User: The target is bacterial small ribosomal subunit protein uS9.

Target sequence: MKEVIDTVGRRKTSVARAFLTPGKGTVTVNKRPVEEYFKDEFKRQQALRPLTLCEKAEEFDVKINVQGGGLSGQSGAVSLAIARALTESDEALRAVLRTERLLTRDPRMVERKKFGRKKARKRFQFSKR

Starting antibody Fv, numbered sequentially along each chain: VH: QVQLQESGPGLVKPSETLSLTCTVSGFSLDYYIFHWVRQAPGKGLEWLGVILGDGYANYNTPFTSRLTISVDTSKNQFSLKLSSVTAADTAVYYCARGHDSAFGHWGQGTLVTVSS VL: EIVLTQSPDFQSVTPKEKVTITCRASQSISYLFHWYQQKPDQSPKLLIKHRTELLSGIPSRFSGSGSGTDFTLTINSLEAEDAATYYCQQRDGLLYTFGQGTKLEIK

Predicted starting complex, target first:
Amino acid sequence: MKEVIDTVGRRKTSVARAFLTPGKGTVTVNKRPVEEYFKDEFKRQQALRPLTLCEKAEEFDVKINVQGGGLSGQSGAVSLAIARALTESDEALRAVLRTERLLTRDPRMVERKKFGRKKARKRFQFSKR
Amino acid sequence: QVQLQESGPGLVKPSETLSLTCTVSGFSLDYYIFHWVRQAPGKGLEWLGVILGDGYANYNTPFTSRLTISVDTSKNQFSLKLSSVTAADTAVYYCARGHDSAFGHWGQGTLVTVSS
Amino acid sequence: EIVLTQSPDFQSVTPKEKVTITCRASQSISYLFHWYQQKPDQSPKLLIKHRTELLSGIPSRFSGSGSGTDFTLTINSLEAEDAATYYCQQRDGLLYTFGQGTKLEIK
């Protein structure tokens, strides 16, 4: 008997509904493969980030219905819907997802300024003054 | 089939930067996260850090000032740079792909010796 | 920071005996806890994921148990090929740690 987890995520004017079932890692958005819907690599990676961070890429099939807004807002809405679905599937994943703020509708404003070398928790090493 | 292969110089001089590359194949980088783990001769496993396909990384606390992990998705590669090395950094370095919060696929490992 | 401490560091064992290796966490952890086997000059091999789940191809003589802060790897009837170093590992957020290892040798 398969259990279906049904969650909603919102970002700006975008709304995504995710349906999570046990499976082999198929992800569709509005009945299309996620690679076709989010052709832009950054938006696709943002949308999938909860799955990759929780390392659940091979354990679930995910069907997503998304509407409203542009692809950037939709990518964020999808991310939040998936993150909520993963937390419902396994409460232990909440800690992982909270560390990266994947469970908040309104992430902190601009990302923590300068990414420098894109290193978590490393300061941008430049100029001393 | 999933493959990971470490490459880089086997000898590095003290105070210089150790630089390694892991080449991966057989899977999409969009769906996984990647790790570096090392093992000094005769010692245990030490996790160094993790990176996602979009470049987001996190490091083991003792290494935050010296370690950089990066990814180049166009080449299916992720890399490690460890600055200011000493003899204590002599180890076999492994790259690994994450699976269920464990390390399910490992490279063969490459020995890096820090010596004059 | 979660520290994993294994016991014993080293054990000399006789074939066919039951062997128990423990791993203690410095604070309570979830089921994101795993065991590895490493033979000389080889990469580590994942034996057990999520405390108790044997990977495909791992002999049924291996089992894992425990929760919270105390975890155990058991080999019910030791075989000569089981001589190796065993590691526990956990995940907390985006931080991963290994125990220091337990080396098993055959008497």

Model: Every structure and effect on binding described here is computed, not measured.

User: What happens with light R91->G and L94->V?

Model: Predicted affinity decreases sharply. In CDR-L3, light R91 hydrogen-bonds to the target's L53 backbone, forms a salt bridge with E55 and rests against V96, while light L94 contacts target L53 and E100. Shortening both plausibly removes that support, but the variant cannot be placed reliably on the target.

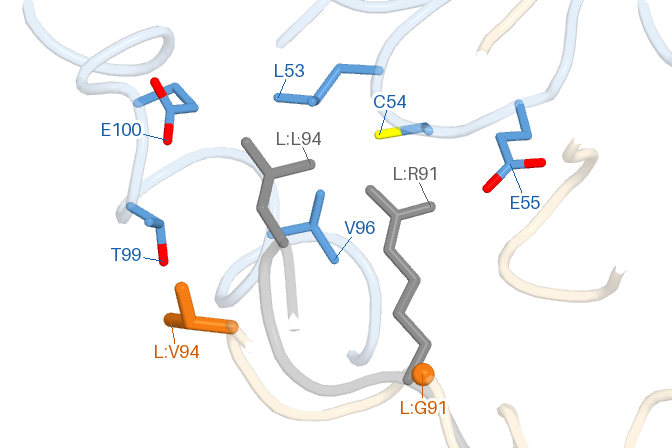
Light R91->G and L94->V overlaid on the parent pose near target L53, E55, V96 and E100, with old side chains gray, new ones orange and target residues blue. Dashes in these pictures mark polar contacts in a single prediction; some don't hold up in repeat predictions, and the text doesn't count them.

User: And heavy L52->N with Y59->A?

Model: This variant scores far below the parent sequence. Heavy L52 lies against target R49, whereas heavy Y59 has no consistent target contact. Asparagine may suit that packing poorly, but without a dependable pose, neither substitution can be singled out.

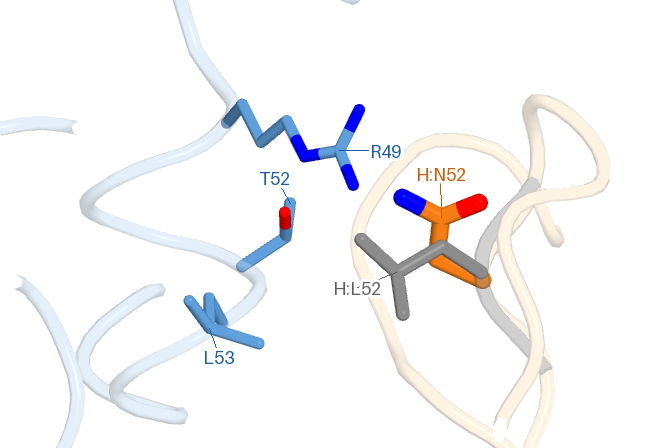
Heavy L52->N overlaid on the parent pose near target R49, T52 and L53.

User: How about heavy H99->Y with light R91->Y?

Model: It is a much poorer predicted binder. Heavy H99 originally makes a backbone hydrogen bond to target E55, which also pairs with light R91. Tyrosine cannot supply arginine's charge, a possible cause, although the new contacts are too uncertain to describe.

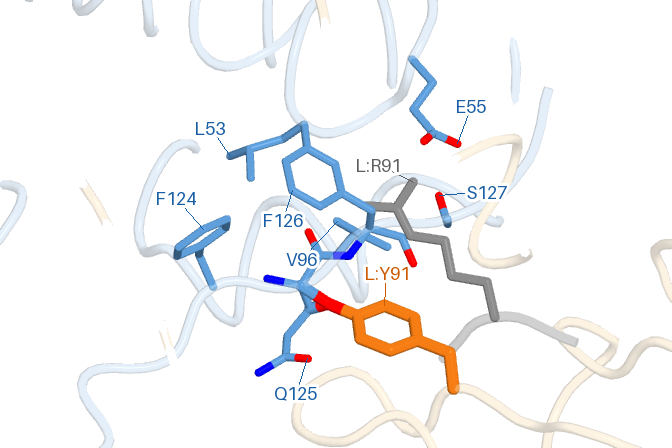
Light R91->Y with target L53, E55 and V96.

User: What do heavy D30->L and S101->N do?

Model: Predicted affinity increases, and both enter the parent sequence. Heavy D30 in CDR-H1 bonds with target R44 and Q45, but sits near the like-charged E41. Leucine instead packs against E41 and Q45, plausibly relieving repulsion. In CDR-H3, heavy N101 makes a backbone hydrogen bond to target E55, which serine only grazes.

The binder shifts, gaining a hydrogen bond from heavy Y31 to target R44 and losing the salt bridge from heavy D100 to target K56. Either substitution, or both, could account for the gain.

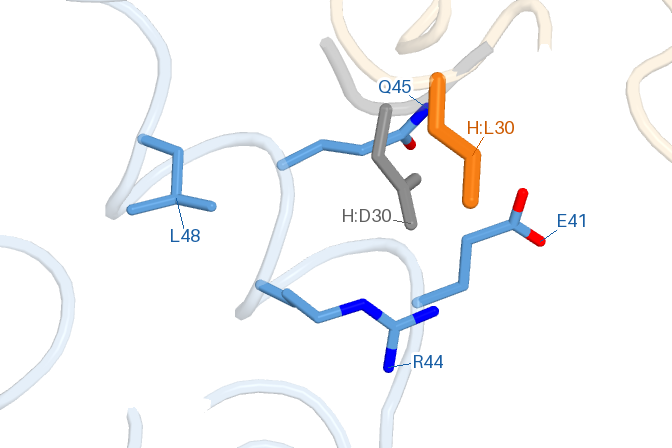
Heavy D30->L with target E41, R44 and Q45.

User: What about heavy L30->Q and G98->K?

Model: The pair underperforms badly in silico. Heavy L30 contacts target E41 and Q45, and heavy G98 just reaches target E55. Glutamine is less hydrophobic than leucine, and lysine may crowd a loop built around glycine, but no reliable pose supports either explanation.

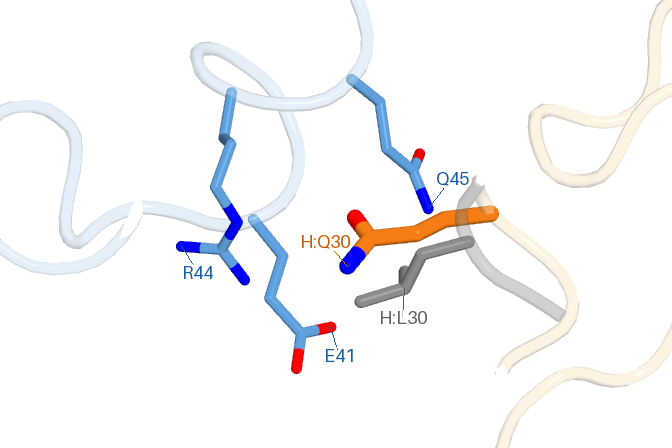
Heavy L30->Q with target E41, R44 and Q45.

User: How does heavy Y32->L with light Y31->K fare?

Model: It scores about level with the parent sequence, so neither substitution is kept. Leucine gives up heavy Y32's hydrogen bond and packing with target E58. Light K31 replaces tyrosine's hydrogen bond to target D90 with a salt bridge and still touches A92. The pose shifts and other contacts come and go, so gains and losses may cancel.

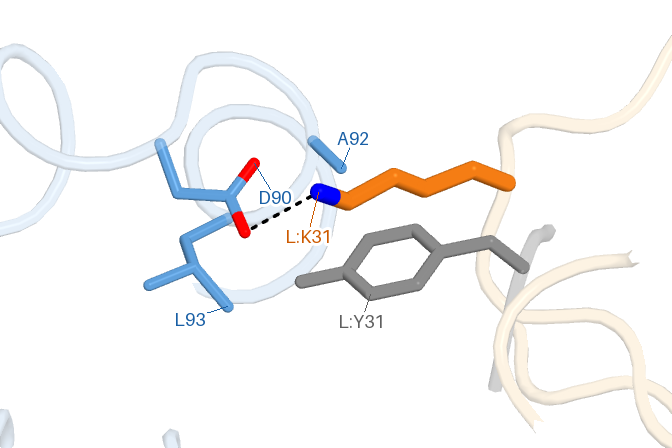
Light Y31->K with target D90, A92 and L93.

User: And heavy L52->W alone?

Model: Predicted affinity decreases greatly. In the current parent sequence, this CDR-H2 leucine fits against target R49, T52 and L53. Tryptophan keeps T52 and L53 but loses R49, while heavy Y31 loses target R44 and light L94 loses target L53. New polar contacts elsewhere do not compensate, suggesting that leucine's shape matters more than added hydrophobic bulk.

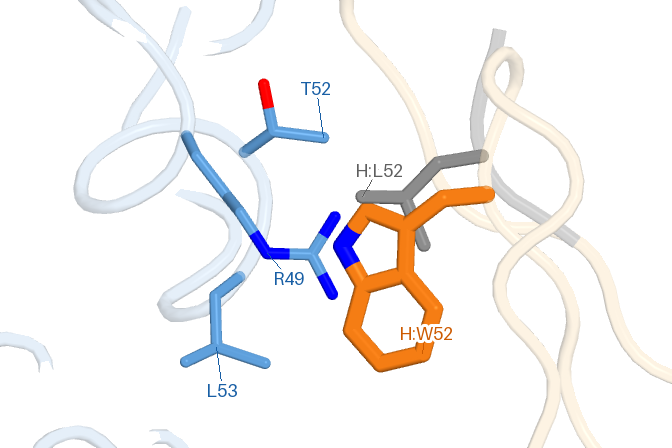
Heavy L52->W with target R49, T52 and L53.

User: What does light R51->V do?

Model: Predicted affinity is essentially unchanged, and the parent sequence stays. Neither side chain at this CDR-L2 position engages the target consistently, which may explain the indifference despite a shift in pose.

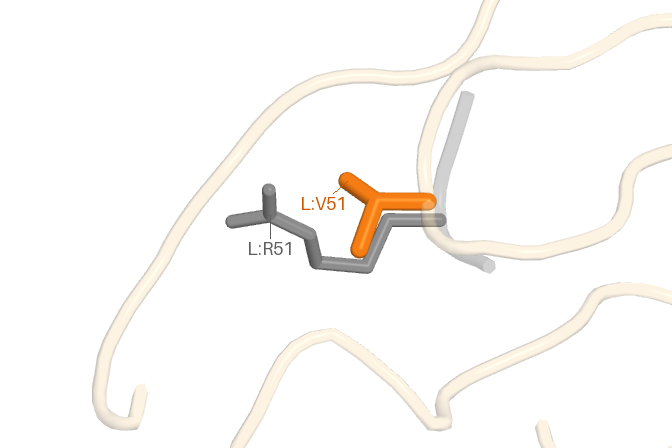
Light R51->V, with no target residue near enough to draw.

User: How about heavy Y32->Q with I33->H?

Model: This is a far poorer predicted binder. Glutamine loses tyrosine's hold on target E58. Heavy I33 lies against target T52 and E55, whereas histidine hydrogen-bonds to the T52 backbone and to E55. However, the binder moves and heavy L52 loses target R49 and L53. The new bonds apparently cannot repay those losses.

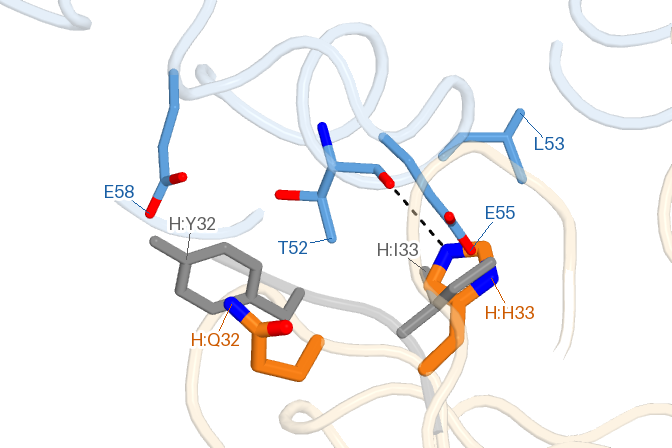
Heavy Y32->Q and I33->H with target T52, L53, E55 and E58.

User: What happens with light R91->N?

Model: It scores far below the parent sequence. Arginine reaches the target's L53 backbone and V96, while the asparagine variant has no trustworthy pose. This single substitution suggests that arginine's length and charge matter, consistent with the variants carrying glycine or tyrosine here.

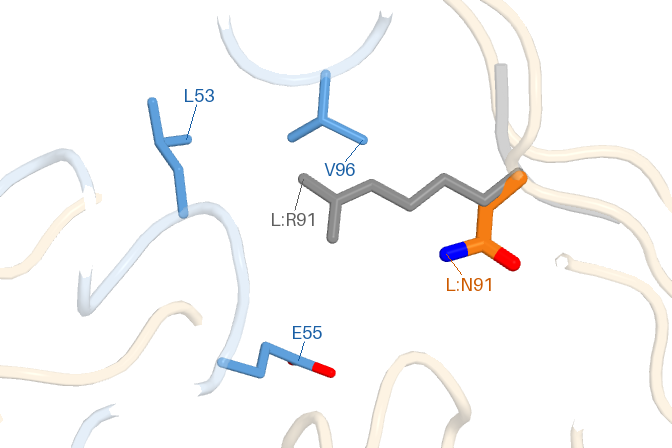
Light R91->N overlaid on the parent pose near target L53, E55 and V96.

User: And light Y31->K by itself?

Model: It outperforms the parent sequence in silico and is carried forward. In CDR-L1, lysine exchanges tyrosine's hydrogen bond for a salt bridge with target D90 and preserves contact with A92. The pose adjusts, and heavy D100 regains its salt bridge with target K56. Charge pairing probably helps, which implies that heavy Y32->L offsets the benefit when the two are combined.

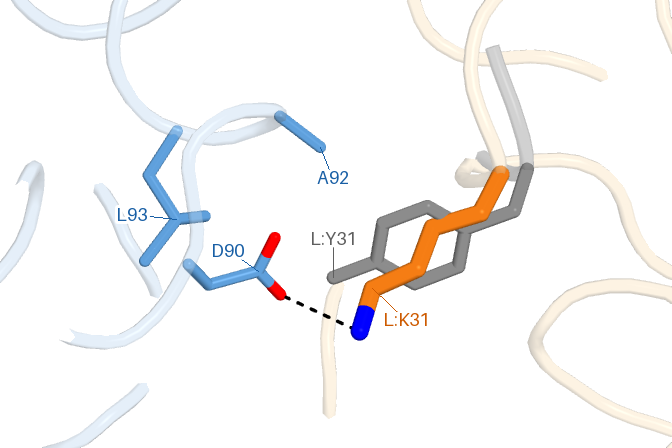
Light Y31->K with target D90, A92 and L93.

User: What about heavy D100->K with light S30->G?

Model: Predicted affinity decreases. Heavy D100 pairs with target K56 but lies near the acidic E59. Lysine pairs with E59 instead and adds a backbone hydrogen bond to target E55, so the K56 pairing may be the more valuable. Light position 30 has no lasting target contact either way, though glycine could loosen its loop.

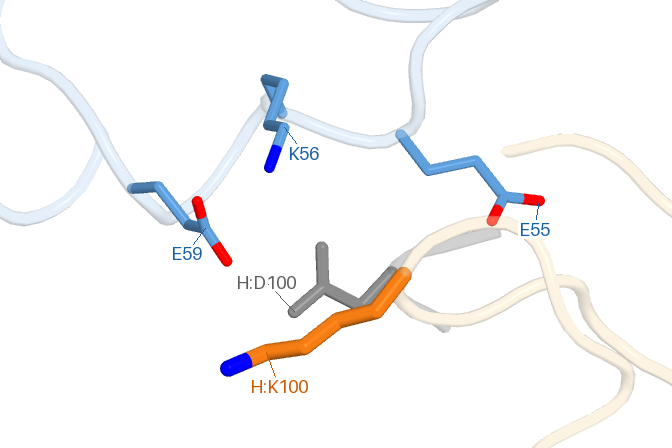
Heavy D100->K with target E55, K56 and E59.

User: How does light L32->N fare?

Model: The variant underperforms in silico. Leucine only brushes target A92 and V96, and asparagine makes no stable contact in the shifted pose. So small a loss of contact does not readily explain the result.

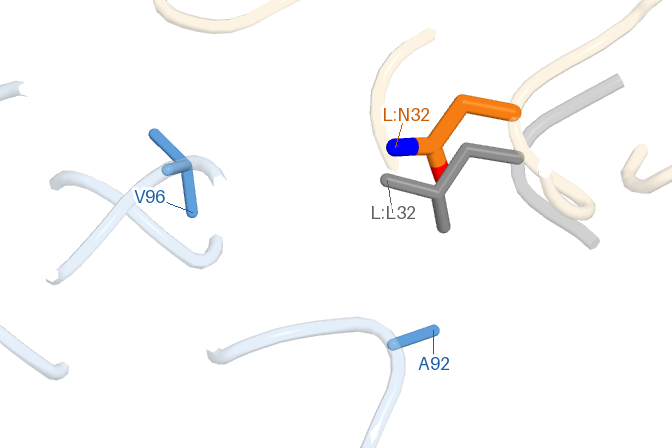
Light L32->N with target A92 and V96.

User: And heavy N101->F?

Model: It is a poorer predicted binder. Phenylalanine retains the backbone hydrogen bond to target E55 and adds packing against C54 and L93. Yet as the binder shifts, light R91 loses target V96 and light L94 loses target E100. The ring may gain its contacts at the expense of CDR-L3.

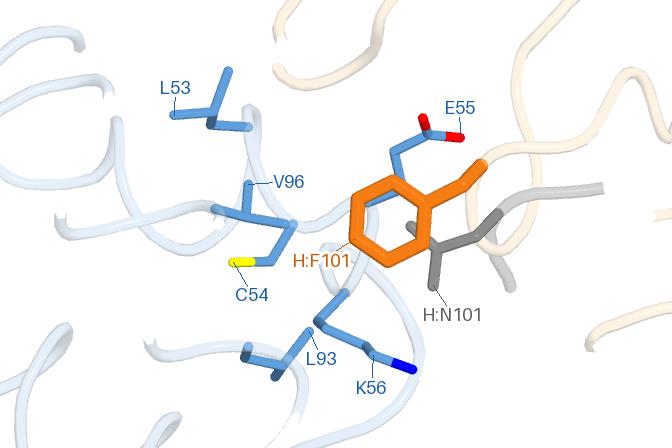
Heavy N101->F with target C54, E55, L93 and V96.

User: What do heavy Y32->K and G53->T do?

Model: They leave predicted affinity about the same and are not kept. Lysine still lies against target E58, with a salt bridge that may stand in for tyrosine's hydrogen bond. At heavy position 53, threonine only skims target Q45, as glycine does.

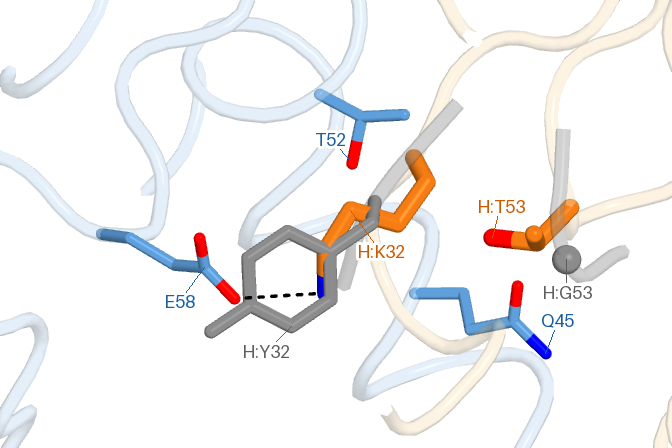
Heavy Y32->K and G53->T with target Q45, T52 and E58.

User: Which design comes out best, and what does this target want?

Model: The best carries heavy D30->L, heavy S101->N and light Y31->K. It is a far better predicted binder than the start, with moderate confidence in its modelled interface.

Its sequence: VH: QVQLQESGPGLVKPSETLSLTCTVSGFSLLYYIFHWVRQAPGKGLEWLGVILGDGYANYNTPFTSRLTISVDTSKNQFSLKLSSVTAADTAVYYCARGHDNAFGHWGQGTLVTVSS VL: EIVLTQSPDFQSVTPKEKVTITCRASQSISKLFHWYQQKPDQSPKLLIKHRTELLSGIPSRFSGSGSGTDFTLTINSLEAEDAATYYCQQRDGLLYTFGQGTKLEIK

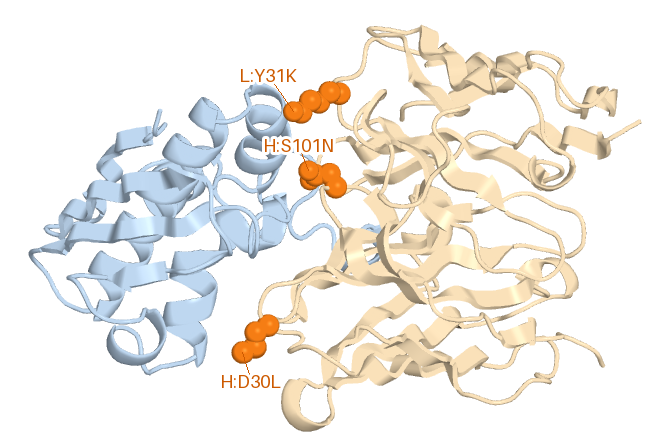
The whole final complex, with the target pale blue, the binder pale orange and side chains that differ from the start as orange spheres.

The predictions favor aliphatic side chains at heavy I33, heavy L52 and light L94 against the target surface around R49, T52 and L53, with light R91 reaching the L53 backbone and V96. Around these, they favor complementary charges: light K31 with target D90, heavy D100 with target K56, and heavy D54, never varied, with target R49.

Heavy Y31, Y32 and Y56 hydrogen-bond to target R44, E58 and E100 respectively, and lysine appears tolerable at heavy position 32. Heavy L30 beside target E41 and heavy N101 beside target E55 are favored as a pair.

The predictions argue against replacing light R91, placing large aromatics at heavy 52 or 101, or putting asparagine at light 32. An added contact is worth judging against those it displaces elsewhere.